User: The target is a DUF2533 family protein from Bacillaceae: MSVHKEISAHSKKQHELVRTFASLEARREQAIEAAVLLCKEGKPFSVDGINAVTAEINELSQKYTIIPGRKVVTEEMVKEYVARI

The starting binder is this nanobody: EVQLVESGGGLVQPGGSLRLSCAASGFTFSIYSMSWVRQAPGKGLEWIGRIDPFGNTDYNPSLKSLVTISRDNSKNTLYLQMNSLRAEDTATYYCAKHAGFDDSYDGSLSFFHYWGQGTTVTVSS

Predicted complex (target, then binder):
Amino acid sequence: MSVHKEISAHSKKQHELVRTFASLEARREQAIEAAVLLCKEGKPFSVDGINAVTAEINELSQKYTIIPGRKVVTEEMVKEYVARI
Amino acid sequence: EVQLVESGGGLVQPGGSLRLSCAASGFTFSIYSMSWVRQAPGKGLEWIGRIDPFGNTDYNPSLKSLVTISRDNSKNTLYLQMNSLRAEDTATYYCAKHAGFDDSYDGSLSFFHYWGQGTTVTVSS
């Protein structure tokens, strides 16, 4: 059963949970894309913005098993990724 | 907004081949790992495999000889090639976007925030 089926079928609280997670996920993805772009351009970048959101997602994931956790991102991960693209 | 649209499903005879496509939009496709999953009628989800941004693939061992995943980053498109199809391969096939820097899968669709509505493949005489 998909996460959308389970959440949307159950309650207004679960709908709010899905909206909160979706917002956090979008913010994290935007921060990742920004860091990758800066790294590709040879400019200074930080993972702190990514990991602030990662921590919020993981706090939510600890409370609600249907919310997936996300990995902490290191500068080395961003650099290694950019070197290979 | 993130959109994933699968296509290419249909009726195919046993032993046949089929290529499914997944058109992606609303995100920078080239930087994310992508997966294919399927669900046979009345069955649970089955992970087929994933492909990273560089084209490296990892497959469900039970399906490895049957499938090939590829991507064309210039067309924002993910592909699933299936060969030697059997009746048990009848299912709805979905593509899914991985989170950034995360290529794991925990056995549920709740792991993927974004995935498509699916395309149906029927293998029948």

Where do they meet?

Reply: On a mostly helical target surface, with acidic Glu25, Glu29 and Glu33, a hydrophobic patch around Ile32 and Tyr81, and a loop bearing Arg70 and Lys71. All structures and outcomes here are computed predictions, not measurements. Numbering is sequential along each chain, without an antibody scheme.

User: Binder Thr28 in CDR1 hydrogen-bonds to target Glu33, and His113 in CDR3 rests against target Phe21 and Ala22. Does T28L/H113N bind less well than the start?

Reply: No, it is predicted to bind far better, and becomes the running best. Leu28 contacts target Glu33 and Leu37, bonding to Glu33 through its backbone. Asn113 hydrogen-bonds to target Glu25 and Glu29. Both the added packing and an amide suited to acidic neighbours may contribute.

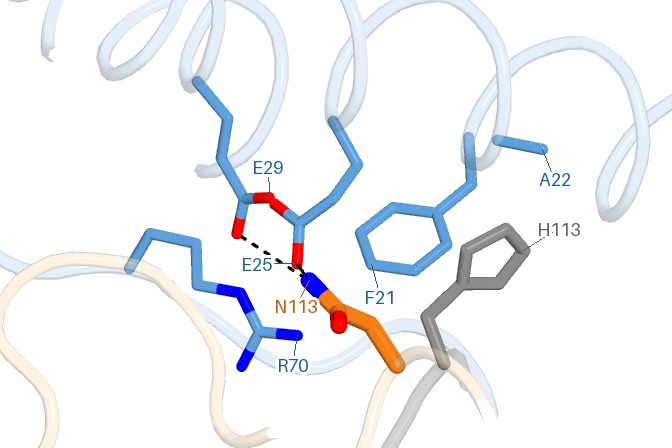
H113N, old side chain gray and new orange, with target Phe21, Ala22, Glu25 and Glu29 in blue. Here and below, any dashes link polar atoms that lie close in one sampled model; some don't hold up in repeat predictions, and the text doesn't count them.

User: Binder Asp103 in CDR3 hydrogen-bonds to target Tyr81, and Asn113 to those glutamates. Would you expect D103T/N113H to help engagement?

Reply: No, it is expected to hinder engagement greatly. Thr103 finds no stable partner, and His113 trades the glutamates for target Ala22. Lost hydrogen bonds at either position could be responsible.

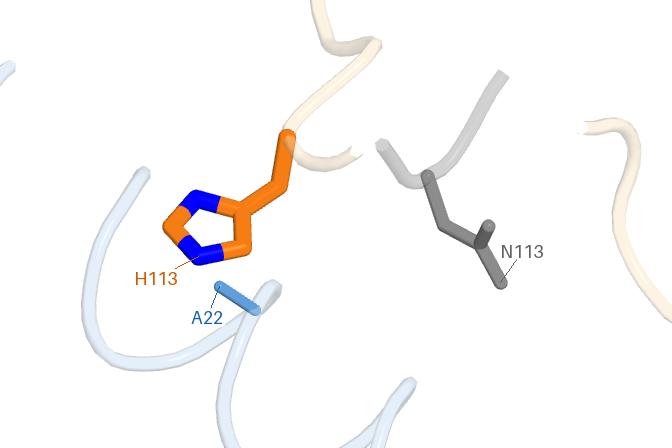
N113H near target Ala22, with the old binder overlaid on the new pose.

User: Binder Ala99 in CDR3 lies against target Arg70. Does A99S/N113H, again replacing the glutamate-bonding asparagine, bind more tightly than the running best?

Reply: No; predicted binding is much weaker. Ser99 adds a hydrogen bond to target Arg70, while His113 returns to target Phe21 and Ala22. Suspicion falls on losing Asn113, though neither change is isolated.

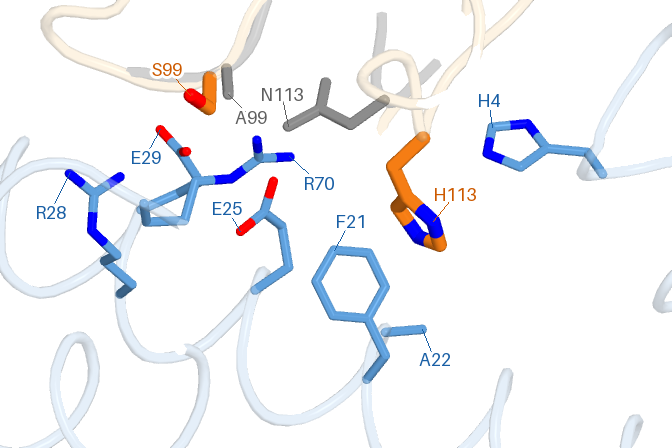
A99S/N113H with target Phe21, Ala22, Glu25, Glu29 and Arg70.

User: Binder Ile31 in CDR1 touches target Val36 and Tyr81; Phe54 in CDR2 covers target Tyr81, Arg84 and Ile85. True or false: I31M/F54D changes binding very little.

Reply: False; modelled binding deteriorates sharply. Met31 contacts target Ile32, Glu33 and Tyr81, and Asp54 forms a salt bridge with target Arg84. That charge pair may be poor compensation for the lost aromatic packing.

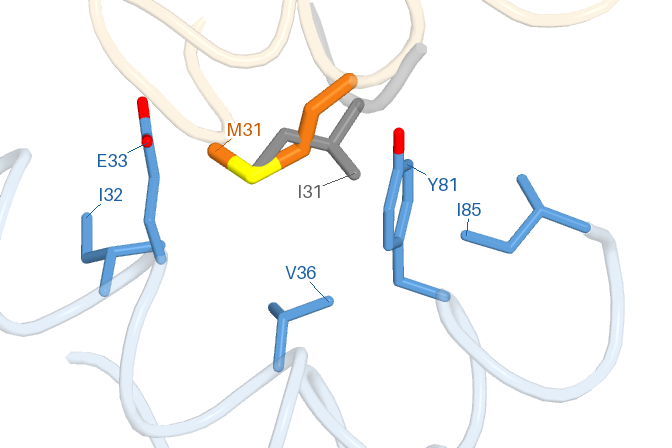
I31M among target Ile32, Glu33, Val36 and Tyr81.

User: F54H/N113M replaces that same ring and the binder's amide beside target Glu25 and Glu29. Does binding get worse or better?

Reply: Worse, the prediction says, and the pose shifts. His54 keeps target Tyr81 and hydrogen-bonds to Arg84 but loses Ile85. Met113 settles on target Phe21 and Ala22. Reduced hydrophobic coverage at 54 and the missing amide are both plausible costs.

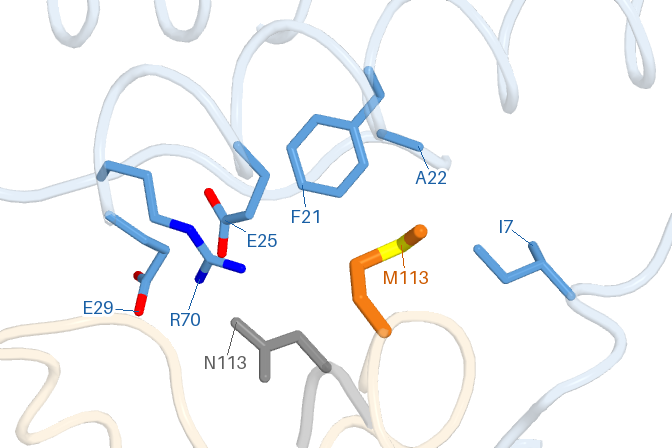
N113M with target Phe21, Ala22, Glu25 and Glu29.

User: Binder Pro53 in CDR2 leans on target Tyr81, while Asn113 holds the glutamates. Does P53M/N113W bind less well than the running best?

Reply: Yes, far less well in the prediction. No reliable arrangement emerges, so contacts cannot explain it. Proline may help shape its loop, and tryptophan may be too bulky.

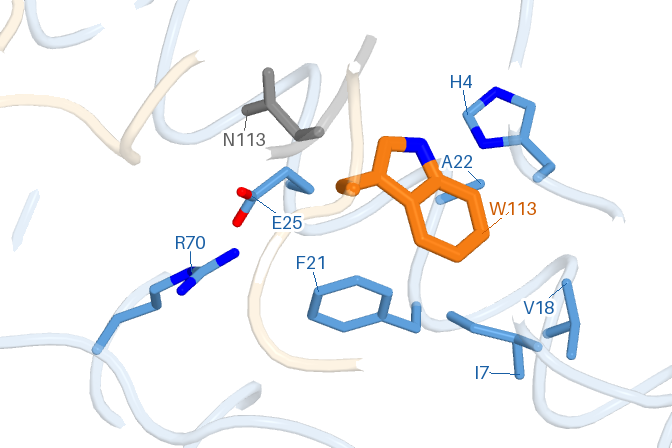
N113W with target Phe21, Ala22, Glu25 and Arg70.

User: Binder Lys97 in CDR3 forms a salt bridge with target Glu29. Would P53V/K97H, also replacing the proline against target Tyr81, help engagement?

Reply: No, it is expected to hinder it severely. The binder cannot be placed with confidence. Histidine, shorter and mostly neutral, probably substitutes poorly for lysine, though the proline may matter too.

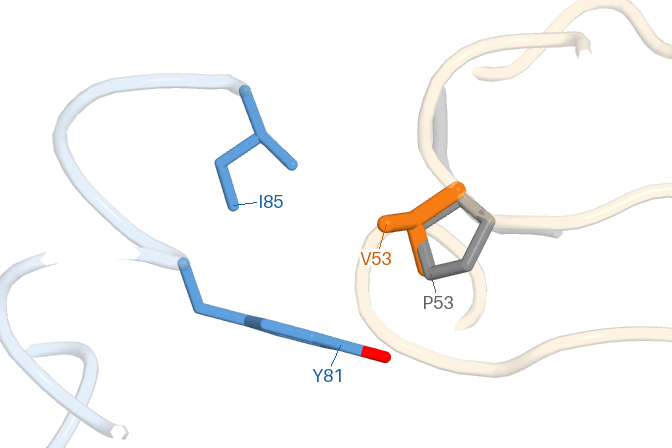
P53V overlaid on the earlier design's pose, near target Tyr81 and Ile85.

User: Does K97Y/A99W, replacing the binder's contacts with target Glu29 and Arg70, bind more tightly?

Reply: No; computed binding is much weaker, without a trustworthy pose. Removing a positive charge and adding two large rings could spoil both charge pairing and fit.

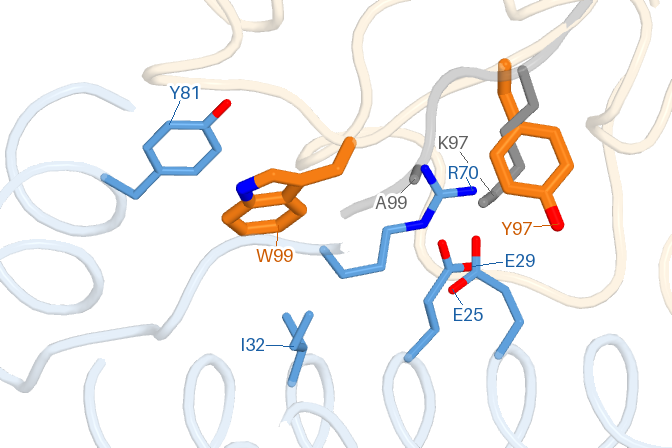
K97Y/A99W overlaid on the earlier design's pose, with target Glu25, Glu29 and Arg70.

User: Binder Phe111 and Phe112 in CDR3 make no lasting target contact. True or false: F111Y/F112I changes binding very little.

Reply: False; predicted binding improves, and these changes join T28L/H113N in the running best. Both new residues only graze target Arg70. Elsewhere, binder Asp102 gains a salt bridge with target Lys71, while binder Ile31 and Ser110 lose their packing against target Tyr81 and Pro68, respectively. Direct contacts explain little; the benefit may come through loop shape.

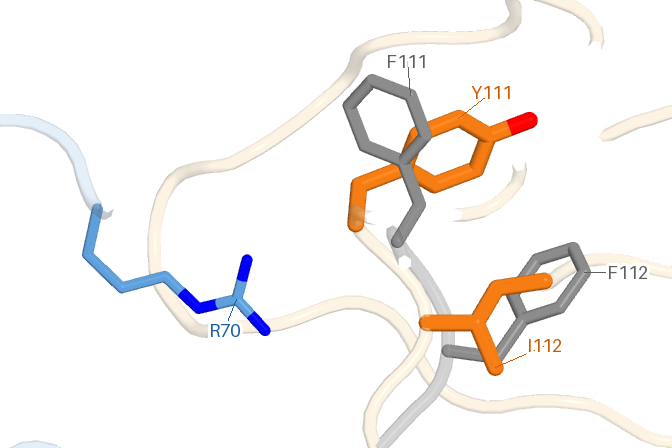
F111Y/F112I beside target Arg70.

User: Binder Ser110 in CDR3 now makes a backbone hydrogen bond to target Arg70, and Asp103 still bonds to target Tyr81. Is binding worse or better with D103T/S110I?

Reply: Most likely worse, by the prediction. Thr103 merely brushes target Lys71, Ile110 rests on target Pro68, and binder Asp102 loses its salt bridge. The new packing apparently cannot replace those polar links.

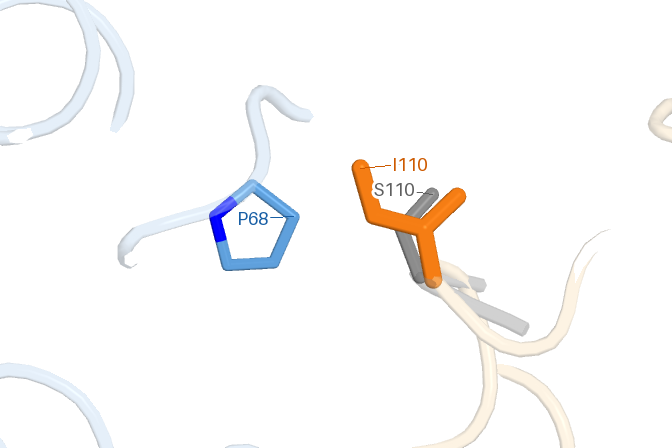
S110I beside target Pro68.

User: Does A99W/D103W, replacing the binder's methyl against target Arg70 and its hydrogen bond to target Tyr81, bind less well?

Reply: Yes, it is predicted to bind far less well. Its placement is too uncertain to read contacts, but two tryptophans could overcrowd CDR3.

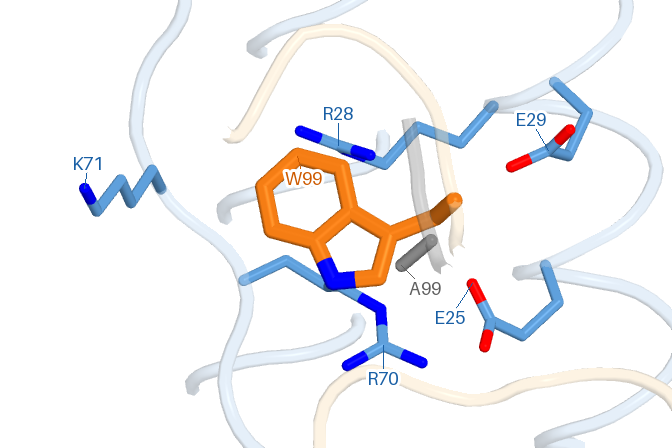
A99W with target Glu25, Arg28, Glu29 and Arg70.

User: Binder Leu28 sits against target Glu33, and Lys97 pairs with target Glu29. Would you expect L28F/K97G to help?

Reply: No, modelled engagement suffers greatly, leaving no dependable pose. Glycine cannot keep the salt bridge and may loosen the loop's base; the phenylalanine's share is unclear.

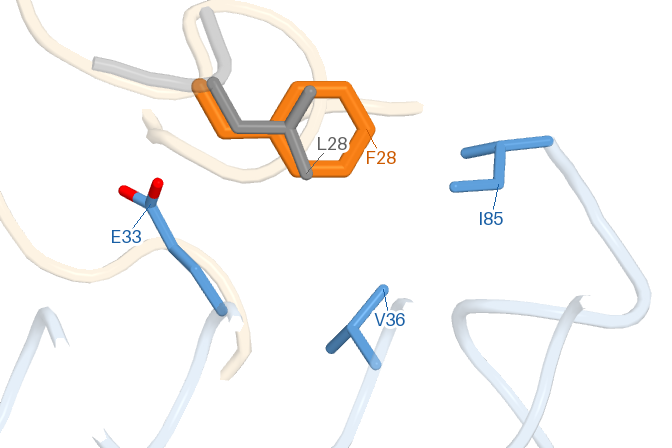
L28F overlaid on the earlier design's pose, near target Glu33, Val36 and Ile85.

User: In CDR3, binder Gly100 makes backbone hydrogen bonds to target Arg28 and Glu29. Phe101 nestles among target Ile32, Val73, Met77, Val78 and Tyr81. Does G100H/F101Y bind more tightly?

Reply: No; predicted binding is far weaker. His100 keeps the backbone bonds and adds contact with target Ile32 and Tyr81. Tyr101 bonds to target Met77's backbone but loses Val78, and binder Asp103 and Ser110 lose their hydrogen bonds. Extra bulk, or a hydroxyl in this hydrophobic patch, may unseat the loop.

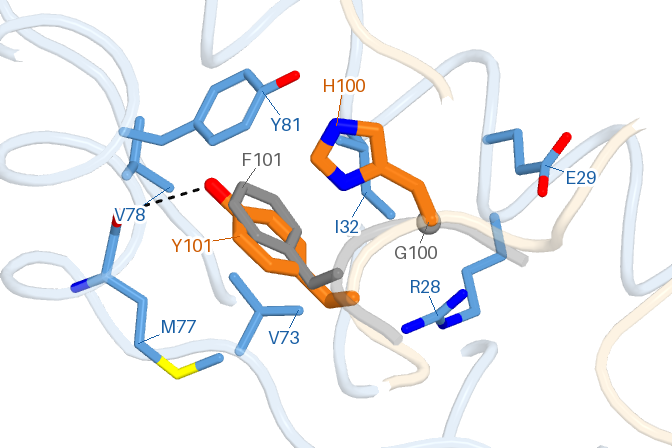
G100H/F101Y among target Ile32, Val73, Met77, Val78 and Tyr81.

User: Binder Tyr32 in CDR1 lies over target Glu29 and Glu33, hydrogen-bonding to the latter; Asp102 in CDR3 pairs with target Lys71. True or false: Y32L/D102E changes binding very little.

Reply: False; computed binding deteriorates greatly. Leu32 scarcely reaches target Glu29. Glu102 contacts target Arg70 and Lys71, bonding to the lysine's backbone without the salt bridge. Binder Asn113 also switches its hydrogen bond from target Glu29 to Glu25. Either the lost tyrosine contacts or the longer acid's geometry could be responsible.

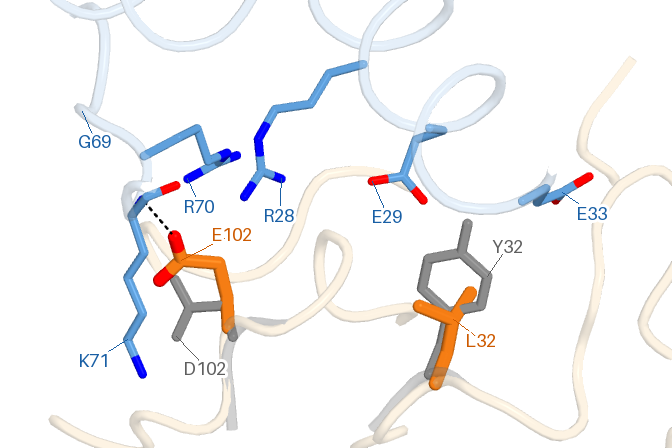
Y32L/D102E with target Glu29, Glu33, Arg70 and Lys71.

User: Binder Gly100 has backbone bonds to target Arg28 and Glu29, and Ser110 to target Arg70. Does G100S/S110R make binding worse or better?

Reply: Much worse, according to the prediction. Ser100 touches target Ile32, and Arg110 only skims target Pro68 and Arg70. Those backbone bonds disappear, as does binder Asp102's salt bridge. The loop may need glycine's flexibility, and arginine may be unwelcome beside the target's basic loop.

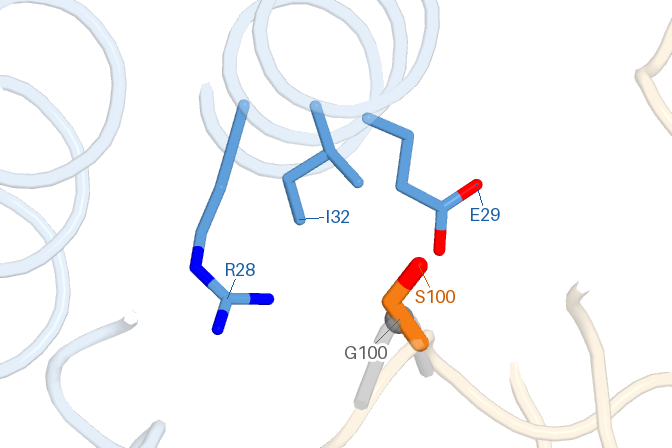
G100S with target Arg28, Glu29 and Ile32.

User: In the running best, binder Asn113 touches target Glu25 and bonds to Glu29, while binder Asp103 bonds to target Tyr81. Does D103T/N113H bind less well in this background?

Reply: Yes, far less well, as modelled. The pose moves, Thr103 has no consistent partner, and His113 meets target Ala22. Binder Leu28 and Ile31 gain contacts, but Asp102 and Ser110 lose their polar links, suggesting that CDR3's contacts depend on one another.

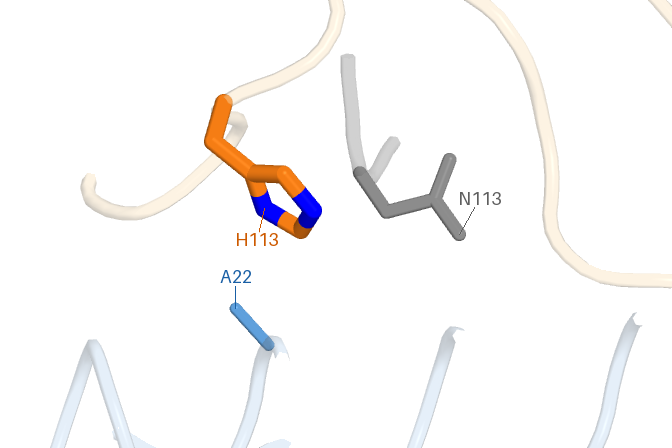
N113H beside target Ala22, with the old binder superimposed on the new pose.

User: Would L28T/A99F help, given that binder Leu28 contacts target Glu33 and Ala99 contacts target Arg70?

Reply: No, engagement is expected to fall steeply, and no convincing pose results. Threonine allows a pose in the starting design, so bulk at 99 seems the likelier cause.

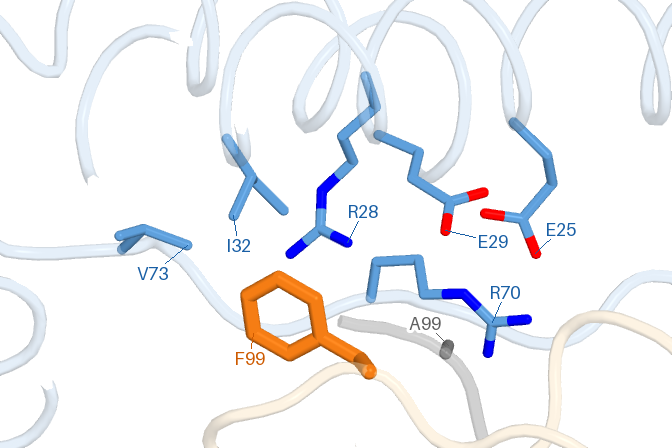
A99F with target Arg28, Glu29, Ile32 and Arg70.

User: Does A99D/G100Y bind more tightly, replacing the binder's alanine against target Arg70 and its glycine bonded to target Arg28 and Glu29?

Reply: No; predicted binding is much weaker, with the placement unresolved. Aspartate might be repelled by the target's glutamates, and tyrosine may not fit where glycine does.

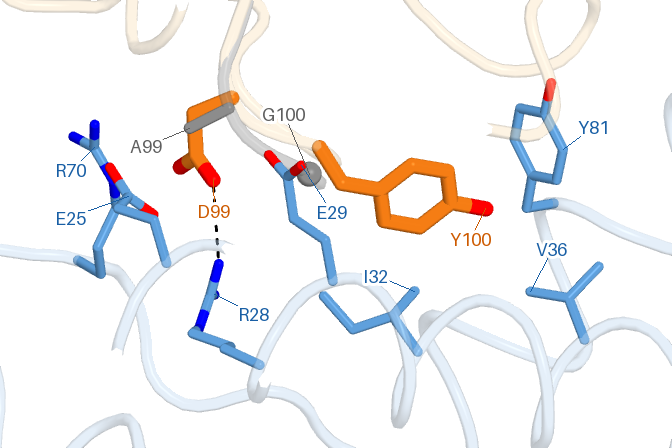
A99D/G100Y with target Glu25, Arg28, Glu29 and Arg70.

User: Which design is best overall?

Reply: The one carrying T28L/F111Y/F112I/H113N, with a confidently modelled interface and far better predicted binding than the start: EVQLVESGGGLVQPGGSLRLSCAASGFLFSIYSMSWVRQAPGKGLEWIGRIDPFGNTDYNPSLKSLVTISRDNSKNTLYLQMNSLRAEDTATYYCAKHAGFDDSYDGSLSYINYWGQGTTVTVSS

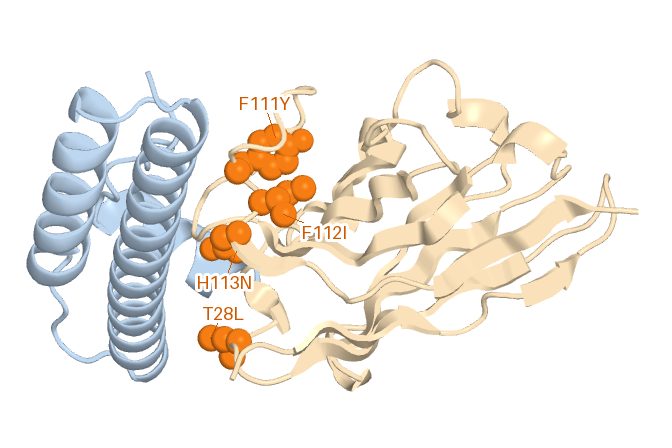
The whole final complex, target pale blue and binder pale orange, with side chains that differ from the start as orange spheres.

User: What does this target want from a binder?

Reply: The predictions favor a hydrophobic centre surrounded by well-placed polar contacts, though paired changes leave each residue's role an inference. Binder Phe101 fills the patch around target Ile32 and Tyr81, while binder Pro53 and Phe54 also cover that tyrosine. Binder Leu28 and Tyr32 pack against and hydrogen-bond to target Glu33, and Ile31 meets target Val36.

Target Glu29 appears to suit a positive charge at binder position 97, glycine's backbone at 100 and a small amide at 113. Short acids at 102 and 103 engage target Lys71 and Tyr81, while binder Ala99 and Ser110 meet target Arg70. Binder Tyr111 and Ile112 are favored together, perhaps for loop shape.

The predictions disfavor designs that enlarge positions 99 or 100, make 54 or 101 more polar, or give up Lys97, Asp103 or Asn113, even when new contacts appear in exchange.